# Mutating a helical minibinder against the chaperone NapD

The modelled binder covered a surface formed mainly by the β-strands of NapD, a chaperone from Niveibacterium. Valines and other small nonpolar side chains lined this surface, alongside two tyrosines and several acidic residues. All structures and outcomes reported here came from computation, and no affinity was measured.

Target sequence: MRIVGLVLRAKPMHLDAVCASLAALPGVELHVRDDSEGKLVVTVEDLPGHGTTETLTQVQLVPHLVCTTLAYEYADDATSDNPPDLSRASATPA

Starting binder, 83 residues: MRLSRRFRRFLRFLIRSFPRALEKAKNSSSSPRVQARAAAVERALARMRRYLEEEEEGGRRPISPSEIFEFLDDFIEFRESVL

The two are predicted to dock like this:
Amino acid sequence: MRIVGLVLRAKPMHLDAVCASLAALPGVELHVRDDSEGKLVVTVEDLPGHGTTETLTQVQLVPHLVCTTLAYEYADDATSDNPPDLSRASATPA
Amino acid sequence: MRLSRRFRRFLRFLIRSFPRALEKAKNSSSSPRVQARAAAVERALARMRRYLEEEEEGGRRPISPSEIFEFLDDFIEFRESVL
Repeated sequence: MRIVGLVLRAKPMHLDAVCASLAALPGVELHVRDDSEGKLVVTVEDLPGHGTTETLTQVQLVPHLVCTTLAYEYADDATSDNPPDLSRASATPA
Repeated sequence: MRLSRRFRRFLRFLIRSFPRALEKAKNSSSSPRVQARAAAVERALARMRRYLEEEEEGGRRPISPSEIFEFLDDFIEFRESVL
């Protein structure tokens, strides 16, 4: 199982619409919302039929997002002793 | 604010797994910037671990959204600083 933590940014006026769009995506969960700075923290996890790569693409297509920043990615499999990947995130559109 | 069970699980995975990566990065780079970033992340991990432990013990210490973002920003900045 793979879990990805994302920081999302949008104008505060659009956060309700962004959150509604995110709630429609399987495997995406909103954890933190900061209306004053227009920031969100979400996690994207693998689900049967909804891989994290496909879901990340759907997140990036949510209307009104200013940017998407990958905070952390973890693969929770049988070899969970592996350290996290410190390479640059590919989910940042900037 | 209260953290969801799934987000706490994500944070625990990060807290358990990242110290090993920090040690490898510190041992492979003599850059003062990498050393300073690693130290900042170590302090952030310790703060978040303490918060999660206190919450599990029934603590009533909410965490603000800005504290969560500061925590995550430390990781993002560290990842950007390593080669």

Helix 1 of the binder reached from target E29 and E45 across I3 to Y72 and Y74, while helix 3 lay over target V7, V32, V41 and A71. Each candidate was made from, and compared with, the best design up to that point, called the baseline.

## L14A

L14A yielded a binder predicted to grip the target about as firmly as the baseline. Leucine in helix 1 rested against target Y72, and the much shorter alanine still reached that ring. The extra carbons apparently added little in this setting, and L14 was retained.

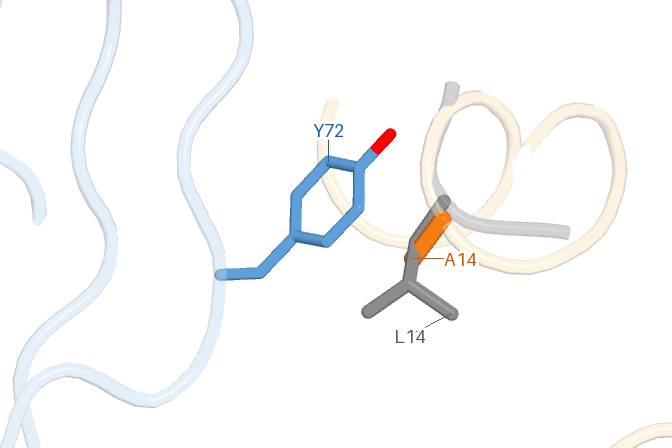
Binder mutation L14A beside target Y72, with the old side chain in gray, the new one in orange and the target in blue. Dashes in these pictures mark polar contacts in a single prediction; the description keeps to bonds found in a majority of the models.

## F13Y/S17D

Predicted affinity following F13Y/S17D turned out higher. Binder F13 had contacted target Y74 and D76, whereas tyrosine lay against target M1, I3 and Y74. Aspartate kept the serine's hydrogen bond to target Y72, and binder R79 gained one to the backbone of target A71. The altered packing may have helped, but neither mutation could be credited alone. Both entered the baseline.

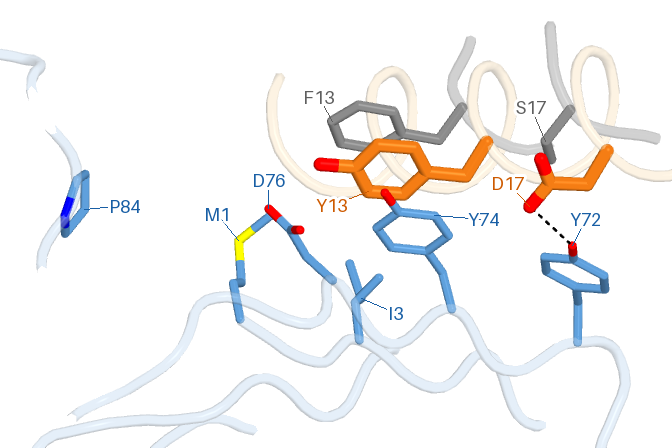
Binder mutations F13Y/S17D with target M1, I3, Y72, Y74 and D76.

## R9Y/R79I

R9Y/R79I appeared to leave predicted affinity lower. Binder R9 had formed a salt bridge with target E45, and R79 had hydrogen-bonded to the backbone of target L70 and A71. The candidate could not be placed reliably, so its contacts were unknown, but neither replacement offers arginine's charge. Both arginines were kept.

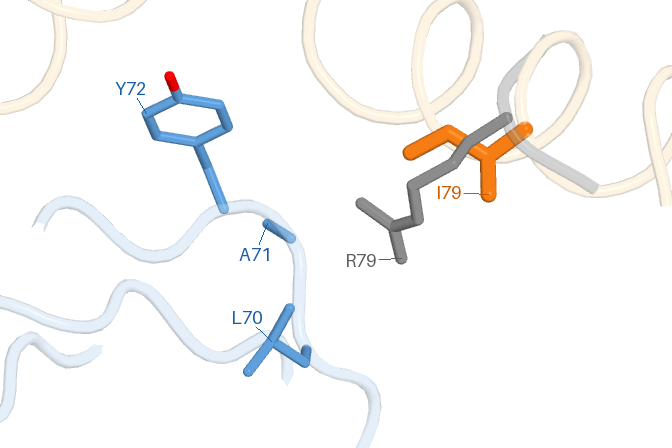
Binder mutation R79I, overlaid on the baseline pose, with target L70, A71 and Y72.

## R6Q

The R6Q change seemed to do little to modelled binding. Arginine had made salt bridges with target E29 and E45. Glutamine instead lay against target I3 and E45 and hydrogen-bonded to T43 and E45, suggesting that one set of polar interactions made up for the other. The baseline was unchanged.

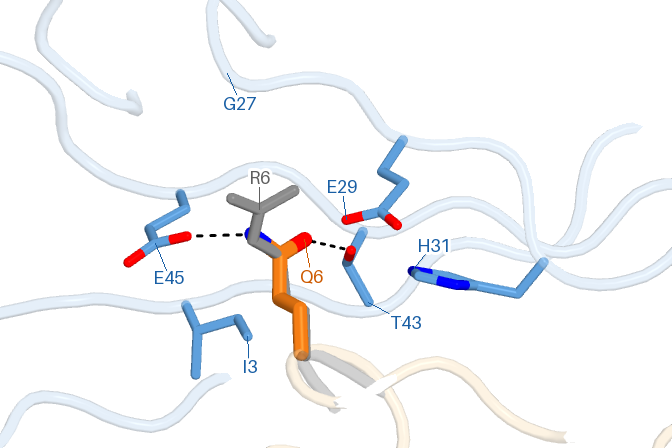
Binder mutation R6Q with target I3, E29, H31, T43 and E45.

## D17G

With D17G, binding was expected to increase relative to the baseline. Aspartate had hydrogen-bonded to target Y72, whereas glycine only grazed it. The contacts alone did not explain the gain, although holding a carboxylate against an acidic target may have cost more than the bond returned. G17 was carried forward.

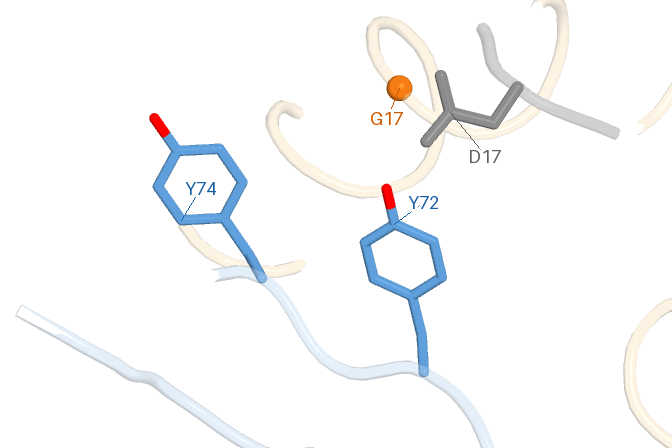
Binder mutation D17G with target Y72 and Y74.

## F18Y

F18Y gave a binder whose computed grip roughly matched the baseline's. Both rings lay against target Y72, and tyrosine also reached L86 in a target loop. The shared aromatic ring probably supplied the useful packing, with little added by the hydroxyl or the loop contact. The mutation was not adopted.

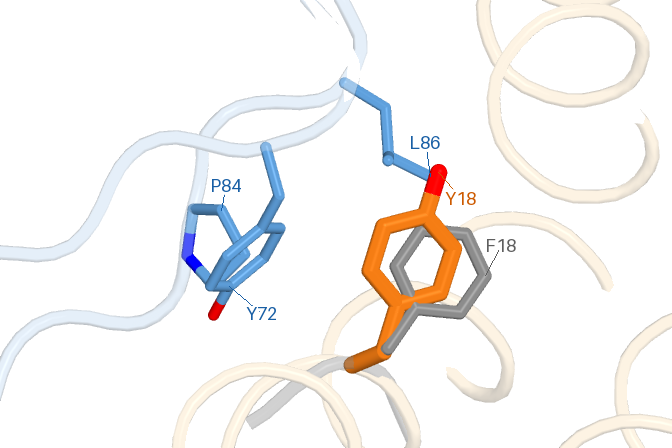
Binder mutation F18Y with target Y72, P84 and L86, the baseline binder overlaid on the candidate's pose.

## Y13L/F75W/R79F

Computed affinity after Y13L/F75W/R79F was far lower, and the candidate was dropped. In the baseline, Y13 contacted target M1, I3 and Y74, F75 brushed target A71, and R79 hydrogen-bonded to the backbone of target L70. No dependable model of the new complex emerged. Lost packing, crowding by tryptophan and a missing hydrogen-bond donor were all possible causes.

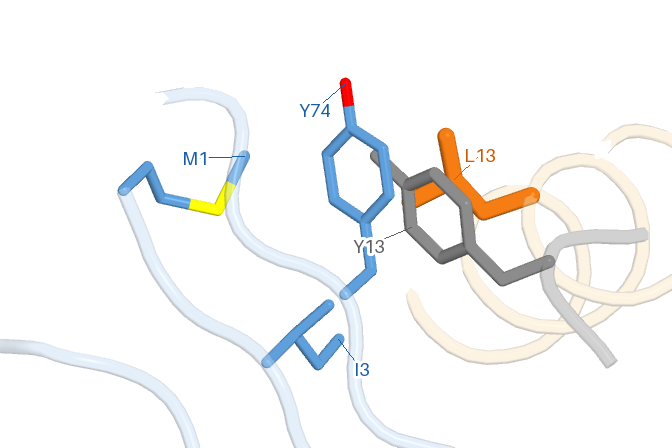
Binder mutation Y13L with target M1, I3 and Y74.

## G17S/F69R/R79K

G17S/F69R/R79K appeared to leave modelled affinity far lower, so the baseline stood. Binder F69 had occupied a broad site formed by target V7, V32, D34, K39, L40 and V41, while G17 sat near target Y72 and R79 bonded to target L70. The candidate's placement was uncertain. Burying arginine's charge among valines was a plausible penalty, though it could not be separated from the other mutations.

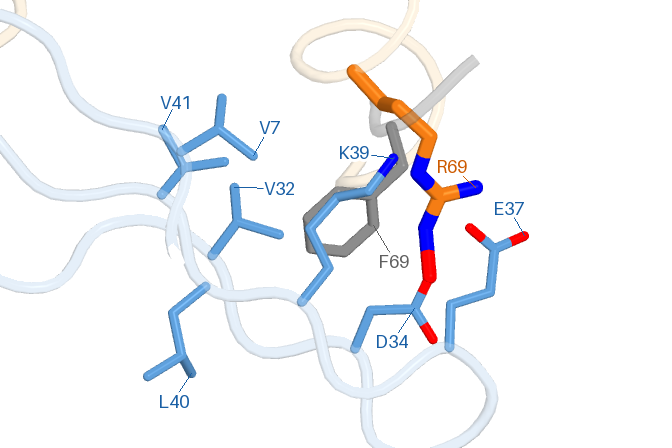
Binder mutation F69R with target V7, V32, D34, K39, L40 and V41.

## R6K/F7G/F69R

R6K/F7G/F69R seemed to hurt predicted binding severely and was rejected. Binder R6 had paired with target E29, F7 had covered target H31, V32 and V41, and F69 had filled the adjoining site. The new contacts could not be established. Lysine preserves the positive charge, so removal of two neighbouring aromatic rings from the interface was the likelier cause.

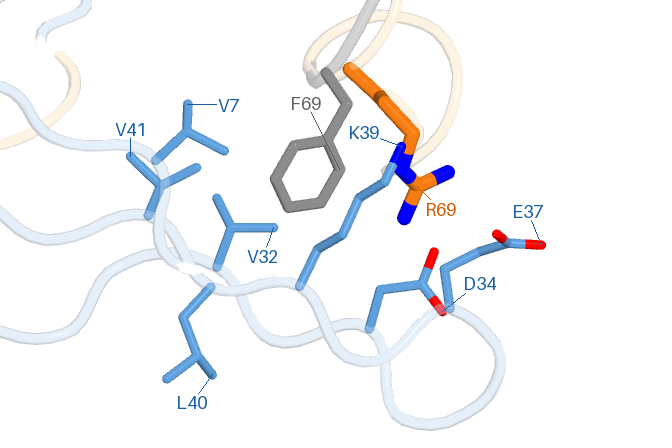
Binder mutation F69R, overlaid on the baseline pose, with target V7, V32, D34, K39 and V41.

## L14W/G17F/F69I

With L14W/G17F/F69I, binding was expected to fall far below the baseline, which was retained. Binder L14 and G17 both faced target Y72, where two large rings may not have fitted. Isoleucine may also have filled the site around target V7, V32 and V41 less well than F69. Without a trustworthy bound structure, neither explanation could be checked.

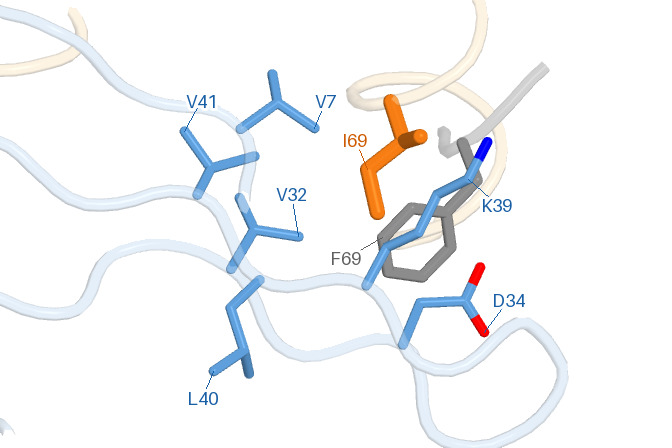
Binder mutation F69I with target V7, V32, D34, K39, L40 and V41.

## F7W/F69M/L72F

F7W/F69M/L72F yielded a binder predicted to hold the target far less firmly, and it was set aside. Binder F7, F69 and L72 had converged on target V41, with the latter two also touching target V7. No reliable binding mode was found. Since all three replacements were hydrophobic, the loss suggested that this region depended on shape as well as nonpolar character.

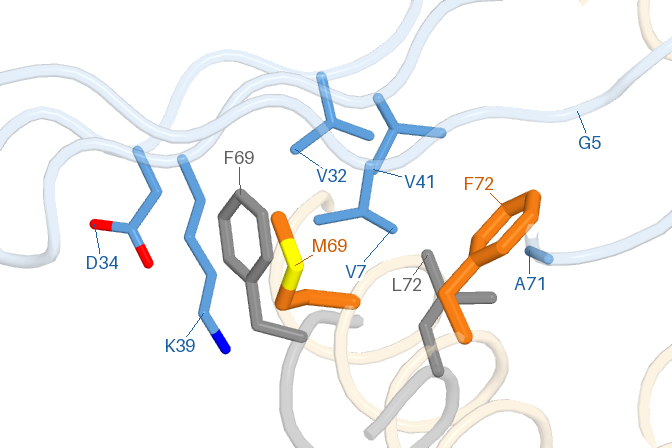
Binder mutations F69M/L72F with target G5, V7, V32, V41 and A71.

## Y13L/S29P

Predicted affinity following Y13L/S29P turned out essentially unchanged, and neither mutation was kept. Leucine retained the contact with target Y74 but lost those with target M1 and I3. Binder position 29, in a loop, made no persistent contact as either residue. Y13L alone was therefore unlikely to explain the large loss with Y13L/F75W/R79F.

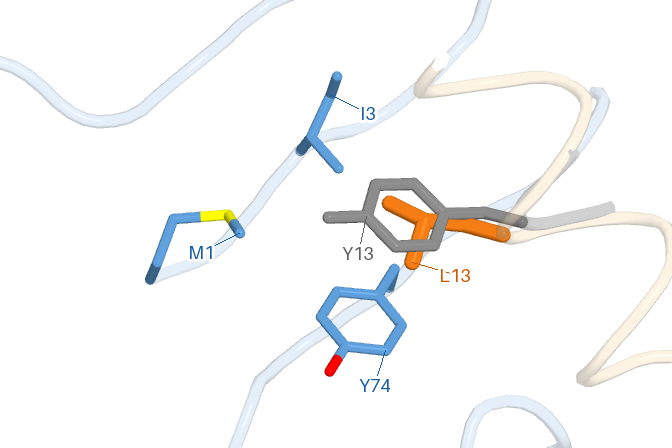
Binder mutation Y13L beside target M1, I3 and Y74.

## F7Y/L72F

F7Y/L72F appeared to leave computed affinity far lower, and the baseline stayed. Binder F7 had rested on target H31, V32 and V41, and L72 on target V7 and V41, but the candidate could not be positioned with confidence. A buried hydroxyl or an oversized ring could have disrupted this packing. Both candidates with L72F also altered position 7, so the effects were not separable.

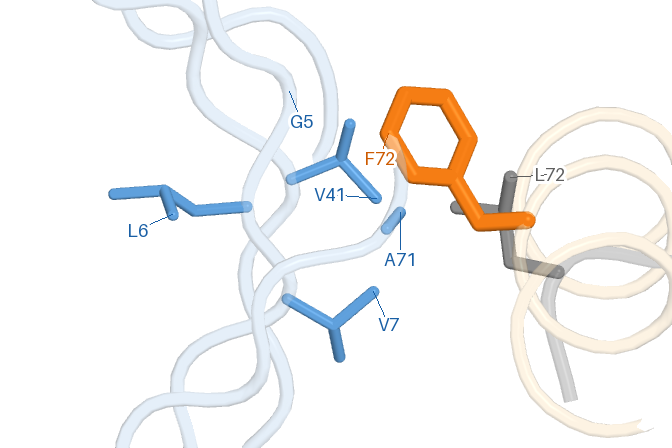
Binder mutation L72F with target G5, L6, V7, V41 and A71.

## F10H/F18Y/I68V

The F10H/F18Y/I68V change seemed to help predicted binding, and it became the baseline. Binder F10 had contacted target I3, G5, T43 and Y72. Histidine lost the G5 contact but added hydrogen bonds to target E45 and Y72, plausibly suiting this partly polar site. Binder Y18 only skimmed target Y74, where F18 had lain on Y72, and V68 preserved the contact with target V32.

Elsewhere, binder F7 shifted from target V41 to T43, binder L72 reached target Y72, and R79 lost its hydrogen bond to target L70. The gain could not be assigned to any one mutation.

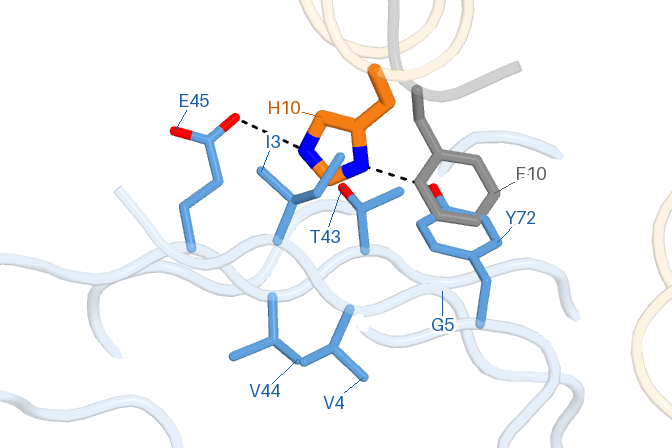
Binder mutation F10H with target I3, G5, T43, E45 and Y72.

## L72I

With L72I, binding was expected to increase greatly, and the mutation was carried forward. Leucine had contacted target V7, V41, A71 and Y72, whereas isoleucine touched only the two valines. In helix 1, Y13 gained hydrogen bonds to the backbone of target M1 and D76, and Y18 settled against target Y72. Hydrogen bonds from binder S4 to target H31 and from binder H10 to target E45 disappeared.

Isoleucine branches closer to the backbone than leucine does. That difference may have let both helices seat better on the strands, even though the residue itself touched less of the target.

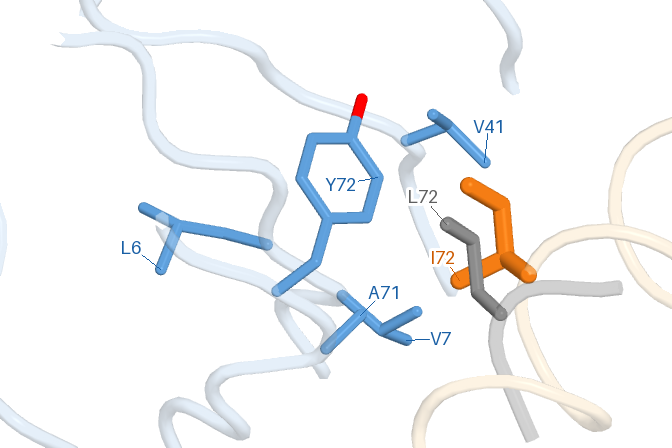
Binder mutation L72I with target V7, V41, A71 and Y72.

## H10F/L14A

H10F/L14A produced a binder predicted to grip far less firmly, and it was rejected. Binder H10 had contacted target I3, T43 and Y72 and hydrogen-bonded to that tyrosine, while L14 lay on target I3 and Y72. The new arrangement was unresolved. Phenylalanine cannot make that hydrogen bond and alanine offers less packing surface, so either could have contributed.

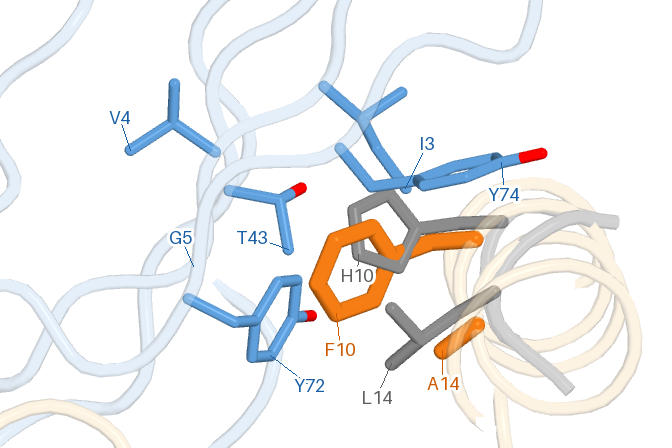
Binder mutations H10F/L14A, overlaid on the baseline pose, with target I3, T43, Y72 and Y74.

## R49E

Modelled affinity following R49E turned out far lower, so R49 was retained. Neither residue at this helix 2 position made lasting contact with the target. Nevertheless, binder Y13 lost its hydrogen bonds to target M1 and D76, and H10 lost its packing against target Y72. Binder S4 and H10 regained bonds to target H31 and E45, respectively, and L14 reached target Y74.

Direct contacts did not explain the loss. The charge reversal may have weakened attraction to the negatively charged target or disturbed the binder's own helices.

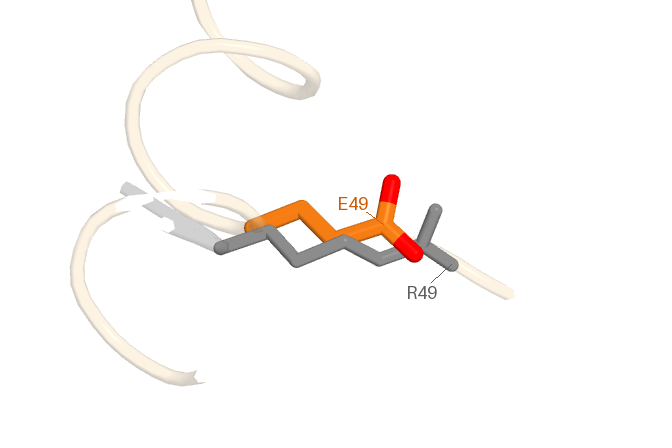
Binder mutation R49E, with no target residue near enough to be drawn.

## L14A

L14A, made in the current baseline, appeared to leave predicted affinity far lower and was not adopted. Leucine now spanned target I3 and Y72, and the alanine candidate had no well-defined placement. The same mutation had been neutral in the starting design, where L14 contacted only target Y72, so the interface had apparently come to depend on it. L14A could also have accounted for the H10F/L14A result, leaving the effect of H10F unknown.

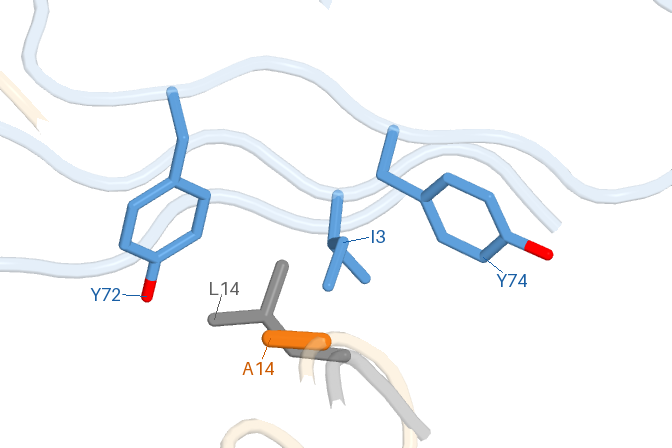
Binder mutation L14A, overlaid on the baseline pose, with target I3, Y72 and Y74.

## The final design: F10H/F13Y/S17G/F18Y/I68V/L72I

The best design was the baseline established by L72I. It was predicted to bind far better than the starting design, and its interface was modelled with confidence.

Final sequence: MRLSRRFRRHLRYLIRGYPRALEKAKNSSSSPRVQARAAAVERALARMRRYLEEEEEGGRRPISPSEVFEFIDDFIEFRESVL

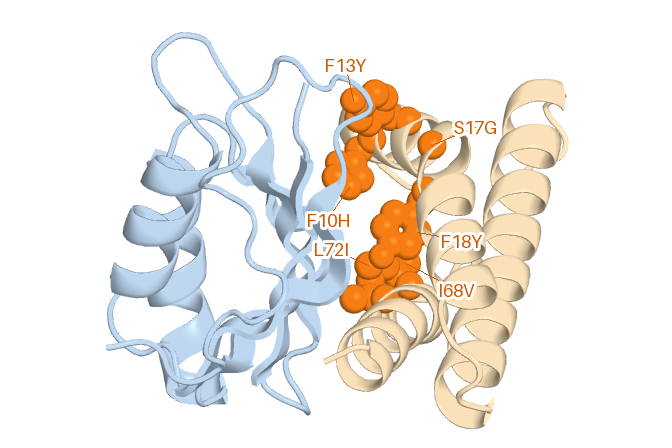
The final complex, with the target in pale blue, the binder in pale orange and side chains that differ from the start as orange spheres.

## What the predictions favored against NapD

The predictions favored closely fitted hydrophobic side chains over target V7, V32 and V41, supplied by binder F69 and I72, with F7 nearby on target H31. Isoleucine at 72 had the clearest support, as a large gain from a single mutation. Every candidate that replaced F7 or F69 fared far worse, although each carried other mutations too.

Around target I3, Y72 and Y74, the favored combination was a hydrogen-bonding ring at binder position 10, tyrosines at 13 and 18, leucine at 14 and glycine at 17. Of these, only L14 and G17 showed an advantage in isolation. At the edges, binder R6 and R9 paired with target E29 and E45, and R79 bonded to the target backbone, although glutamine had served about equally well at 6.

The results argued against charge or extra bulk over the target's valines, large rings at binder 14 and 17 together, replacing R9 and R79 together, and glutamate at 49 despite its distance from the interface. They also argued against trimming L14 in the improved design, since a mutation tolerated in one baseline was predicted to be costly in a later one.